Biochemist: The target is a DUF2087 domain-containing protein from Bacteria candidate phyla, possibly a single domain of it.

Target sequence: MAREWSDWEQKVLDTFLDGERLIRIPAKRKKRDVVLRFLQREFEPGIEYPEPEVNRILRRYHRDCATLRRELFESGYLHRRGGGGAYWRTKG

Starting minibinder: DEFYEDGLSEEEMKARIREFLNWLRKQGVLKNSKLEVILRERRGYLTVIFKVRDLKNPERVFLIQARFKEKKNAERFKELFIELFKEYQ

Modelled complex:
């Protein structure tokens, strides 16, 4: 219930995910944001992850995990500590 | 591809574990930390989760996980992690 998607958001997820993998990264910002919020759910709130672990989690969905990681950070869904520090979940 | 870790040799498992432990050391966490190991069974695979809590700042928890199709490989990874964690502390 707390994780329900609107009809439009569910249509985006149905379009860009084939159940297990992200078919492509959406070019349009509003659609991309839906995908990024979906991916954010792979991370536990209150947990710090090293970058290689973030990459391994994201690579389950798409080979370009670095782009996904950057998008999650730039959109505010993951924070990070510089200098080889941790990533952690922020919203949701 | 990298979805399951069953293809890792023991030396590769150790290297991955050492990578994480060295990273924890750089965070200043390793010496005063507590390890929790969680084995989650799913249909067709197992996930081994290692949570390390910083005892100086207990709200800080660090995580690495791995998925295995074969239980024996998950148990071996868990054994190696516990051994190396003790050794590194």
């Amino acid at each position: 219930m707390a994780r329900e998607w609107s009809d439009w958001e569910q249509k985006v997820l149905d379009t860009f995910l084939d159940g297990e993998r992200l078919i492509r990264i959406p070019a349009k910002r509003k659609k991309r944001d839906v995908v990024l919020r979906f991916l954010q759910r792979e991370f536990e709130p209150g947990i710090e992850y090293p970058e290689p672990e973030v990459n391994r989690i994201l690579r389950r969905y798409h080979r370009d995990c670095a782009t996904l990681r950057r998008e999650l950070f730039e959109s505010g869904y993951l924070h990070r500590r510089g200098g080889g520090g941790a990533y952690w979940r922020t919203k949701g | 591809d990298e979805f399951y870790e069953d293809g890792l040799s023991e030396e590769e498992m150790k290297a991955r574990i050492r990578e994480f432990l060295n990273w924890l050391r750089k965070q200043g966490v390793l010496k005063n930390s507590k390890l929790e190991v969680i084995l989650r069974e799913r249909r067709g695979y197992l996930t081994v989760i290692f949570k390390v809590r910083d005892l100086k700042n207990p709200e800080r928890v660090f995580l690495i996980q791995a998925r295995f199709k074969e239980k024996k490989n998950a148990e071996r990874f868990k054994e190696l992690f516990i051994e190396l964690f003790k050794e590194y502390q």

Structural biologist: All structures here are computed, and whether binding rises or falls is a prediction that no measurement has confirmed.

Biochemist: The first trial is Arg67Trp, on the binder's third strand, where the arginine lies against the target's Arg60. What happens?

Structural biologist: Predicted affinity increases, and the mutation is kept. Tryptophan also rests against the target's Arg60, but the pairing of positive charges is gone. That relief probably helps, and an aromatic face suits an arginine neighbor.

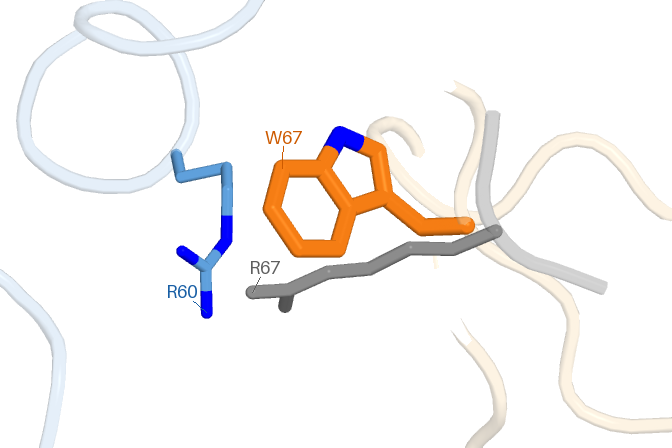
Arg67Trp beside the target's Arg60, with the old side chain gray, the new one orange and target residues blue. In every panel, a dashed line is a polar contact in that particular model; the discussion ignores those that don't recur across predictions.

Biochemist: On the same strand, Phe62 leans on the target's Glu48. What about Phe62Tyr?

Structural biologist: The calculation strongly disfavors it. No reliable bound arrangement emerges, so contacts cannot explain the loss. Perhaps the added hydroxyl has no room or no hydrogen-bond partner.

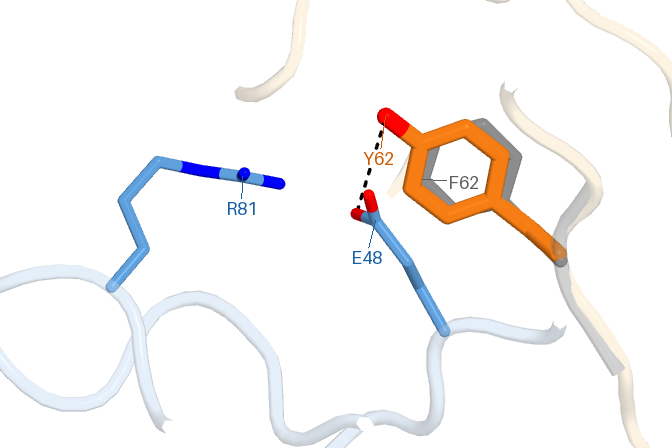
Phe62Tyr with the target's Glu48 and Arg81.

Biochemist: Glu19Arg reverses a charge in the binder's first helix. In the best design so far, that glutamate only grazes the target's Pro52 and Arg56.

Structural biologist: This is expected to be a weaker binder. The arginine finds no lasting partner on the target. Even loosely placed, an acid probably suits the neighborhood of the target's Arg56 better than another positive charge.

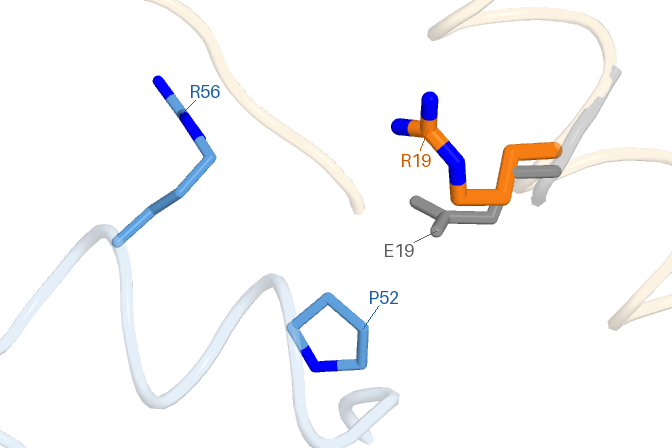
Glu19Arg with the target's Pro52 and Arg56.

Biochemist: Leu63, on the third strand, touches the target's Ile47 and Tyr49, and its backbone hydrogen-bonds to that of the target's Glu48. How does Leu63Phe fare?

Structural biologist: Predicted affinity decreases sharply, and the complex cannot be modelled with confidence. My inference is that the rigid ring is too bulky where the two backbones meet.

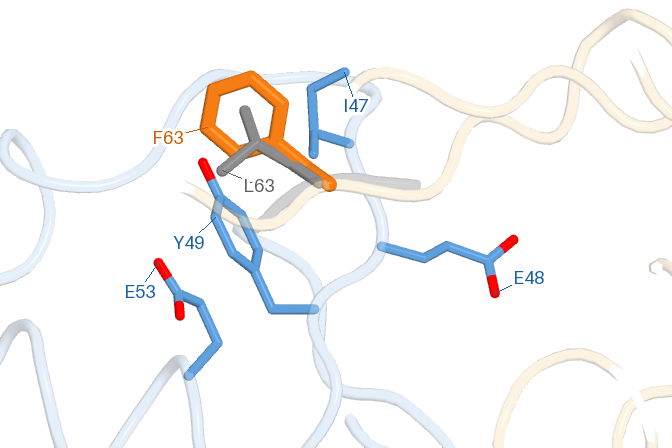
Leu63Phe with the target's Ile47, Glu48, Tyr49 and Glu53.

Biochemist: The binder's own Arg60, also on that strand, forms a salt bridge with the target's Glu48 while sitting near the target's Arg81. What does Arg60Lys do?

Structural biologist: It is disfavored by the calculation. Lysine loses the salt bridge yet stays close to the target's positive Arg81, which now hydrogen-bonds with the binder's Gln27. Charge alone seems insufficient; arginine's reach and forked tip probably matter.

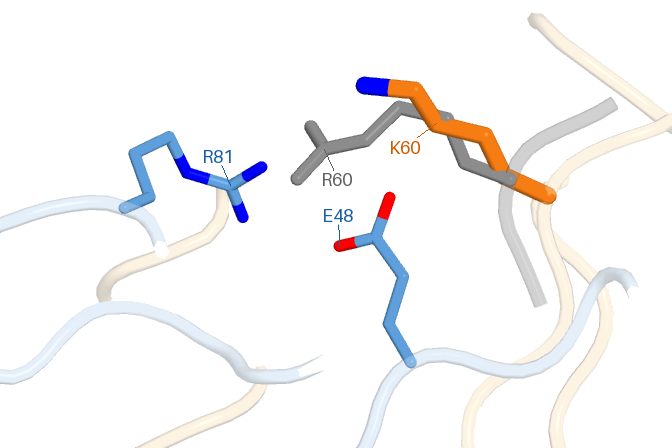
Arg60Lys with the target's Glu48 and Arg81.

Biochemist: In the binder's N-terminal loop, Glu2 has no persistent target contact in the best design so far. And with Glu2Gln?

Structural biologist: Predicted affinity is essentially unchanged, so the mutation is left behind. Glutamine is just as unengaged, although the binder's Phe3 now touches the target's Arg59. The negative charge appears dispensable.

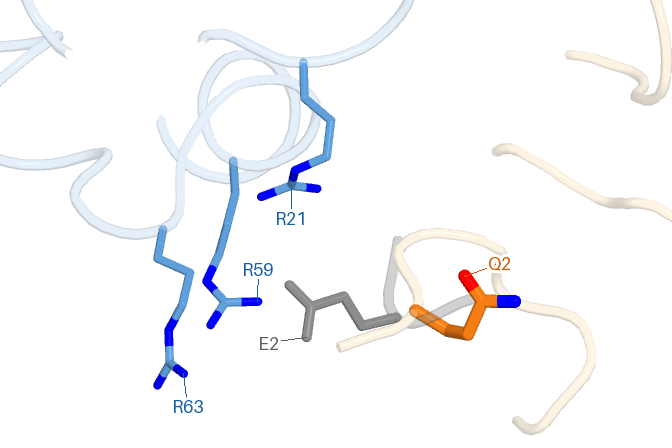
Glu2Gln with the target's Arg21, Arg59 and Arg63.

Biochemist: The next trial replaces that same free glutamate, with Glu2Pro.

Structural biologist: The calculation favors it, and it joins Trp67 in the best design so far. Proline makes no stable target contact either, so the contacts offer no explanation. It may restrict a floppy loop, something glutamine would not do.

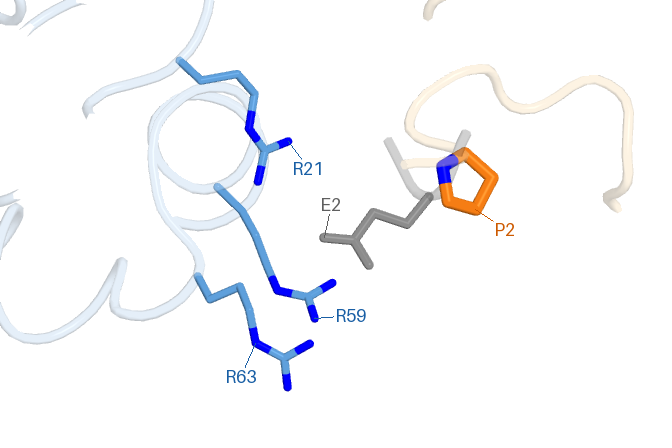
Glu2Pro with the target's Arg21, Arg59 and Arg63.

Biochemist: Back on the third strand, Ile64 sits against the target's Glu53. What comes of Ile64Leu?

Structural biologist: Predicted affinity decreases. Leucine only brushes the target's Glu53 and Arg56. The two side chains are the same size, so shape is the likely cause: isoleucine branches next to the backbone, which suits a strand and may fill this spot better.

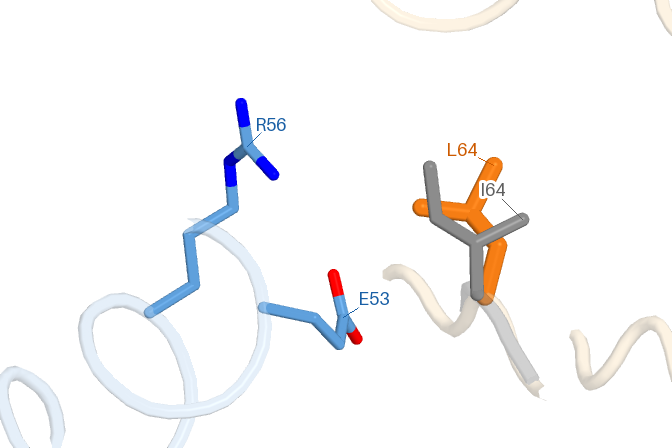
Ile64Leu with the target's Glu53 and Arg56.

Biochemist: Asp1, at the tip of the binder's N-terminal loop, makes glancing contact with the target's Arg59. Does Asp1Gln matter?

Structural biologist: The calculation is indifferent, and aspartate stays. Glutamine skims the same arginine, suggesting that this loose end contributes little, charged or neutral.

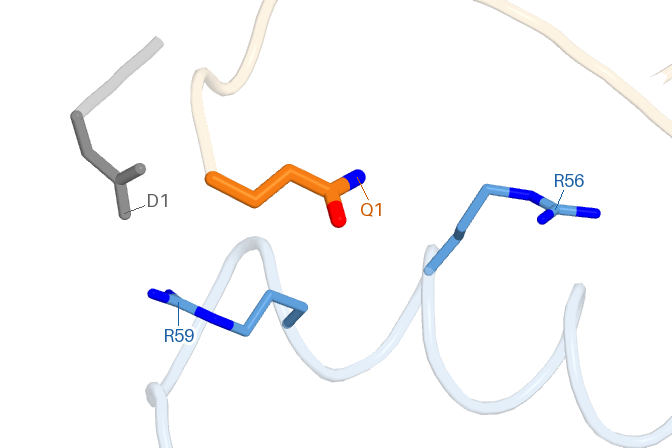
Asp1Gln with the target's Arg56 and Arg59, the old binder overlaid on the new pose.

Biochemist: This trial combines Phe3Glu and Gln65His. Phe3, in the loop, rests on the target's Arg60, while Gln65, on the third strand, hydrogen-bonds through its backbone to the target's Glu53.

Structural biologist: The pair is expected to make a weaker binder, and neither is kept. Glu3 forms a salt bridge with the target's Arg21 and a backbone hydrogen bond to its Arg60. His65 retains the backbone bond and adds another hydrogen bond to the target's Glu53, while the binder's Ile64 reaches the target's Pro50. These contacts don't explain the decline, and this trial cannot separate the mutations.

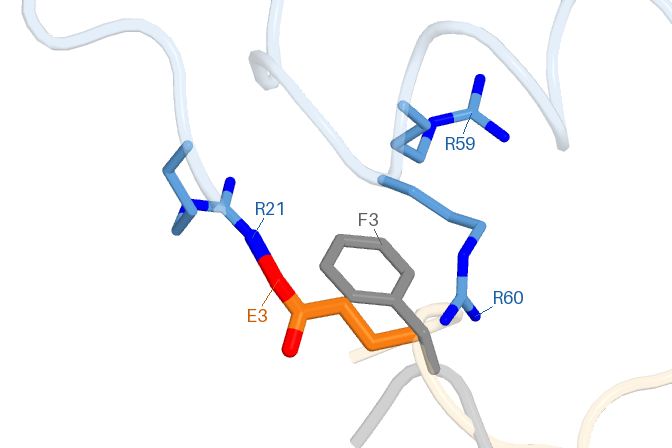
Phe3Glu with the target's Arg21, Arg59 and Arg60.

Biochemist: What about Leu63Ala? The leucine still lies against the target's Ile47 and Tyr49, with its backbone bonded to the target's Glu48.

Structural biologist: This is expected to be a stronger binder, and it becomes the best design so far. Alanine gives up the side-chain contacts but keeps the backbone bond, and the binder's Ile64 gains contact with the target's Pro50. A smaller residue may let the strand settle more snugly, which fits the result with phenylalanine.

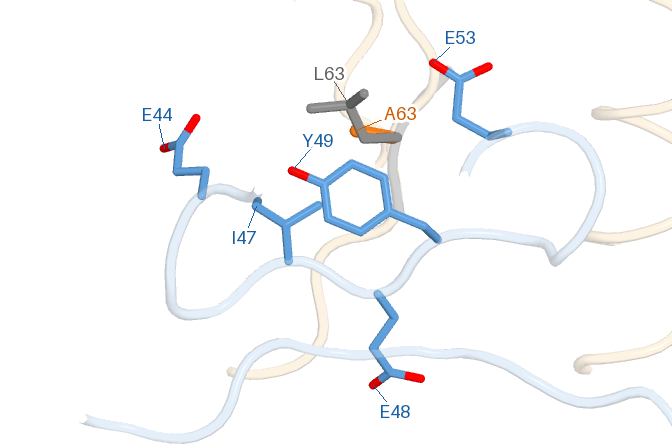
Leu63Ala with the target's Glu44, Ile47, Glu48, Tyr49 and Glu53.

Biochemist: Next door, Phe62 still presses against the target's Glu48. How does Phe62Met compare?

Structural biologist: Predicted affinity holds about level, and phenylalanine stays. Methionine covers the same glutamate, so a ring seems unnecessary. Considering tyrosine too, the position appears to prefer a nonpolar side chain.

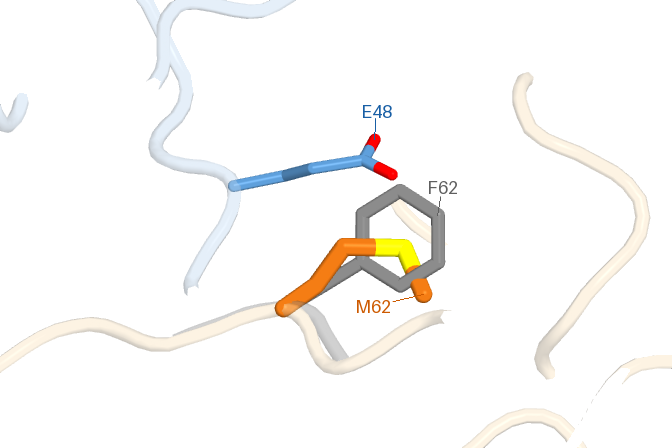
Phe62Met with the target's Glu48.

Biochemist: Arg60Leu changes the binder arginine that bridges to the target's Glu48 and lies near its Arg81. What is the result?

Structural biologist: A large decrease in predicted affinity. Leucine hardly reaches the target's Glu48, and the binder's Gln27 again hydrogen-bonds to the target's Arg81. Removing the like-charge pairing apparently cannot repay the lost salt bridge. Lysine may have cost less because it stayed positive near the glutamate.

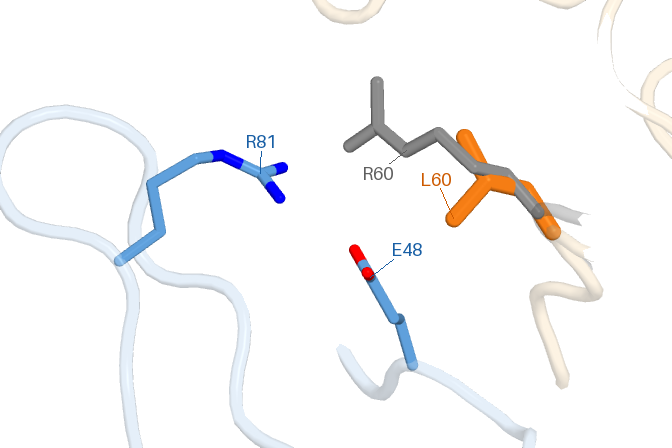
Binder mutation Arg60Leu with the target's Glu48 and Arg81.

Biochemist: Ala63 now meets the target only through its backbone bond to Glu48. What does Ala63Phe give?

Structural biologist: It is heavily disfavored by the calculation, with no trustworthy placement of the binder. Phenylalanine has now done this in place of both leucine and alanine, which supports the idea that space here is tight.

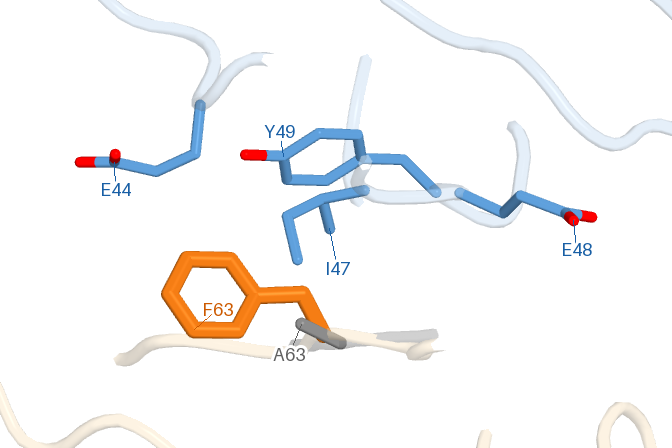
Ala63Phe with the target's Glu44, Ile47, Glu48 and Tyr49.

Biochemist: Now Arg42Glu together with Gln65Tyr. Arg42, in a binder loop, has no regular target partner, and Gln65 has its backbone bond to the target's Glu53.

Structural biologist: Predicted affinity increases, and both are carried forward. Tyr65 keeps the backbone bond, hydrogen-bonds to the target's Tyr49, and nestles against that ring and the target's Ile57. Glu42 stays unengaged, while the binder's Tyr45 gains a hydrogen bond to the target's Arg60. Tyrosine's blend of greasy surface and polar tip is a plausible cause, but the charge reversal could also contribute, and neither mutation is tested alone.

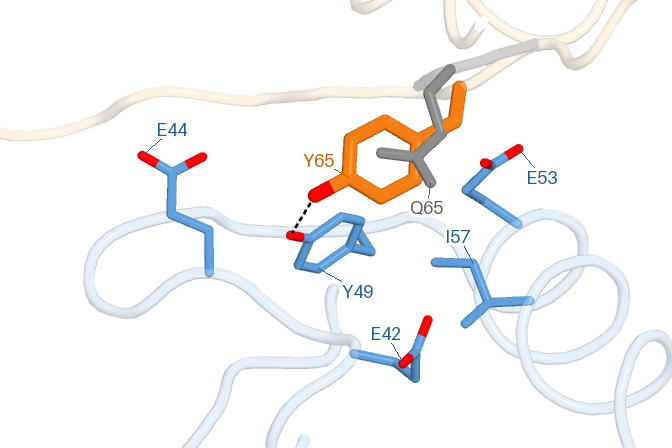
Gln65Tyr with the target's Glu42, Glu44, Tyr49, Glu53 and Ile57.

Biochemist: Ala63Gly removes the side chain from the residue whose backbone pairs with the target's Glu48. Which way does that go?

Structural biologist: The calculation disfavors it. The backbone bond survives, so the contacts show no obvious loss. Glycine probably loosens the strand or leaves a small gap, whereas alanine steadies it without crowding.

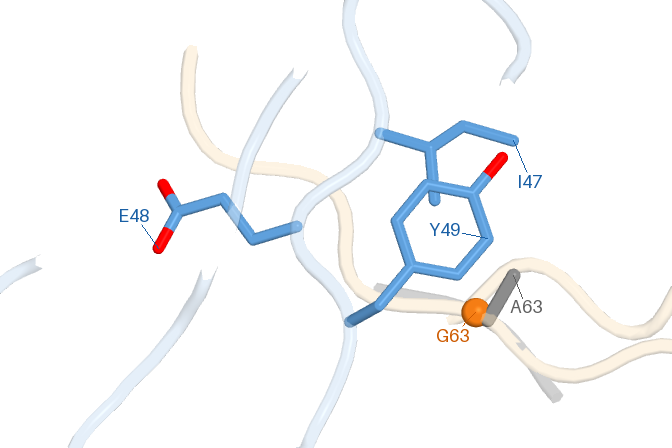
Ala63Gly with the target's Ile47, Glu48 and Tyr49.

Biochemist: And Phe3Glu on its own, replacing the ring that rests on the target's Arg60?

Structural biologist: It is expected to bind about equally well, and is not adopted. Glutamate again forms a salt bridge with the target's Arg21 and a backbone bond to its Arg60, apparently an even trade for the ring. That points toward His65 in the earlier pair's decline, though the surrounding design has changed since.

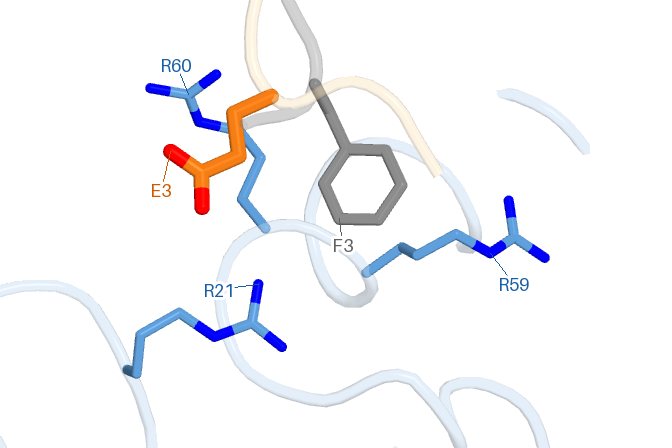
Phe3Glu with the target's Arg21, Arg59 and Arg60.

Biochemist: With Glu42 and Tyr65 in the binder, what does Phe62Met do to the residue lying against the target's Glu48?

Structural biologist: Again predicted affinity scarcely moves, so phenylalanine remains. Methionine keeps the contact, the binder's Trp23 also touches the target's Glu48, and the binder's Gln27 bonds to the target's Arg81. Either nonpolar side chain seems to serve.

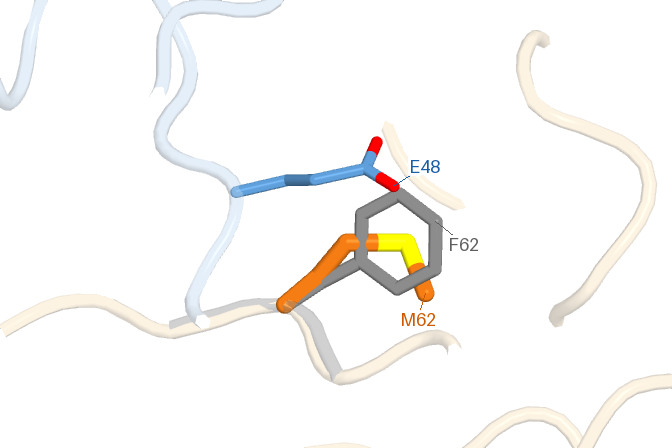
Phe62Met with the target's Glu48.

Biochemist: Lys51, on the binder's second strand, forms a salt bridge with the target's Glu44 and touches its Ile47. What about Lys51Arg?

Structural biologist: The calculation has no real preference, and lysine stays. Arginine keeps the salt bridge but loses contact with the target's Ile47, while the binder's Tyr65 gains a hydrogen bond to the target's Glu44. Here either positive residue appears adequate.

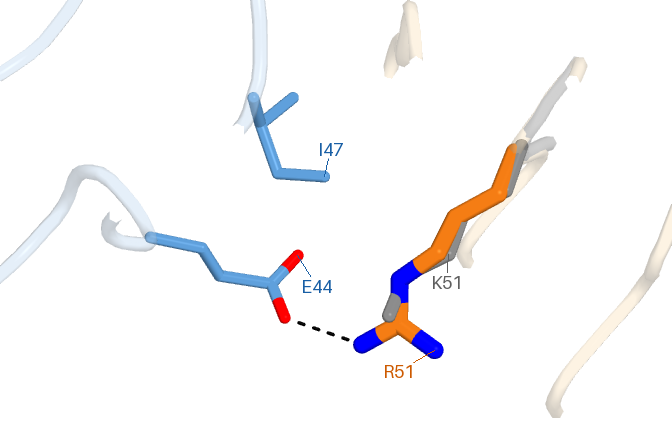
Lys51Arg with the target's Glu44 and Ile47.

Biochemist: Which design is best overall?

Structural biologist: The one carrying Glu2Pro, Arg42Glu, Leu63Ala, Gln65Tyr and Arg67Trp. It is expected to be a much stronger binder than the starting design, and its interface is modelled with confidence.

Final sequence: DPFYEDGLSEEEMKARIREFLNWLRKQGVLKNSKLEVILREERGYLTVIFKVRDLKNPERVFAIYAWFKEKKNAERFKELFIELFKEYQ

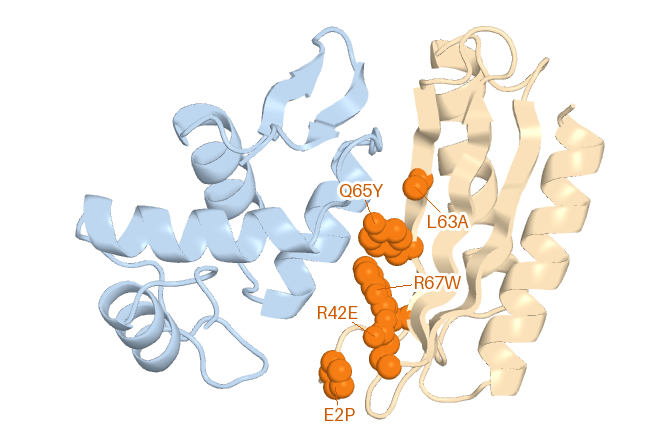
The whole final complex, with the target pale blue, the binder pale orange and side chains that differ from the start as orange spheres.

Biochemist: So what does this target want from a binder?

Structural biologist: The predictions favor a strand laid along the target's loop around Glu48, held by backbone hydrogen bonds from binder positions 61 and 63. On that strand they favor arginine at 60 for the salt bridge to the target's Glu48, phenylalanine or methionine at 62, alanine at 63, and isoleucine at 64 against the target's Pro50 and Glu53. Tryptophan at 67 ends up covering the target's Arg56, Ile57 and Arg60. Tyrosine at 65 fits against the target's Tyr49 and Ile57, though it is favored only in company with the binder's Glu42.

Beyond the strand, the favored design has a positive residue at 51 facing the target's Glu44, and glutamate at 19, which bridges to the target's Arg56 in the final model. The binder's Phe20 and Trp23 flank the target's Pro50, but are never varied. The N-terminal loop is fairly tolerant, with proline favored at 2.

The predictions argue most strongly against phenylalanine at binder position 63, tyrosine at 62 and leucine at 60. They also disfavor glycine at 63, lysine at 60, leucine at 64, and arginine at 19 or 67, where it would face the target's own arginines.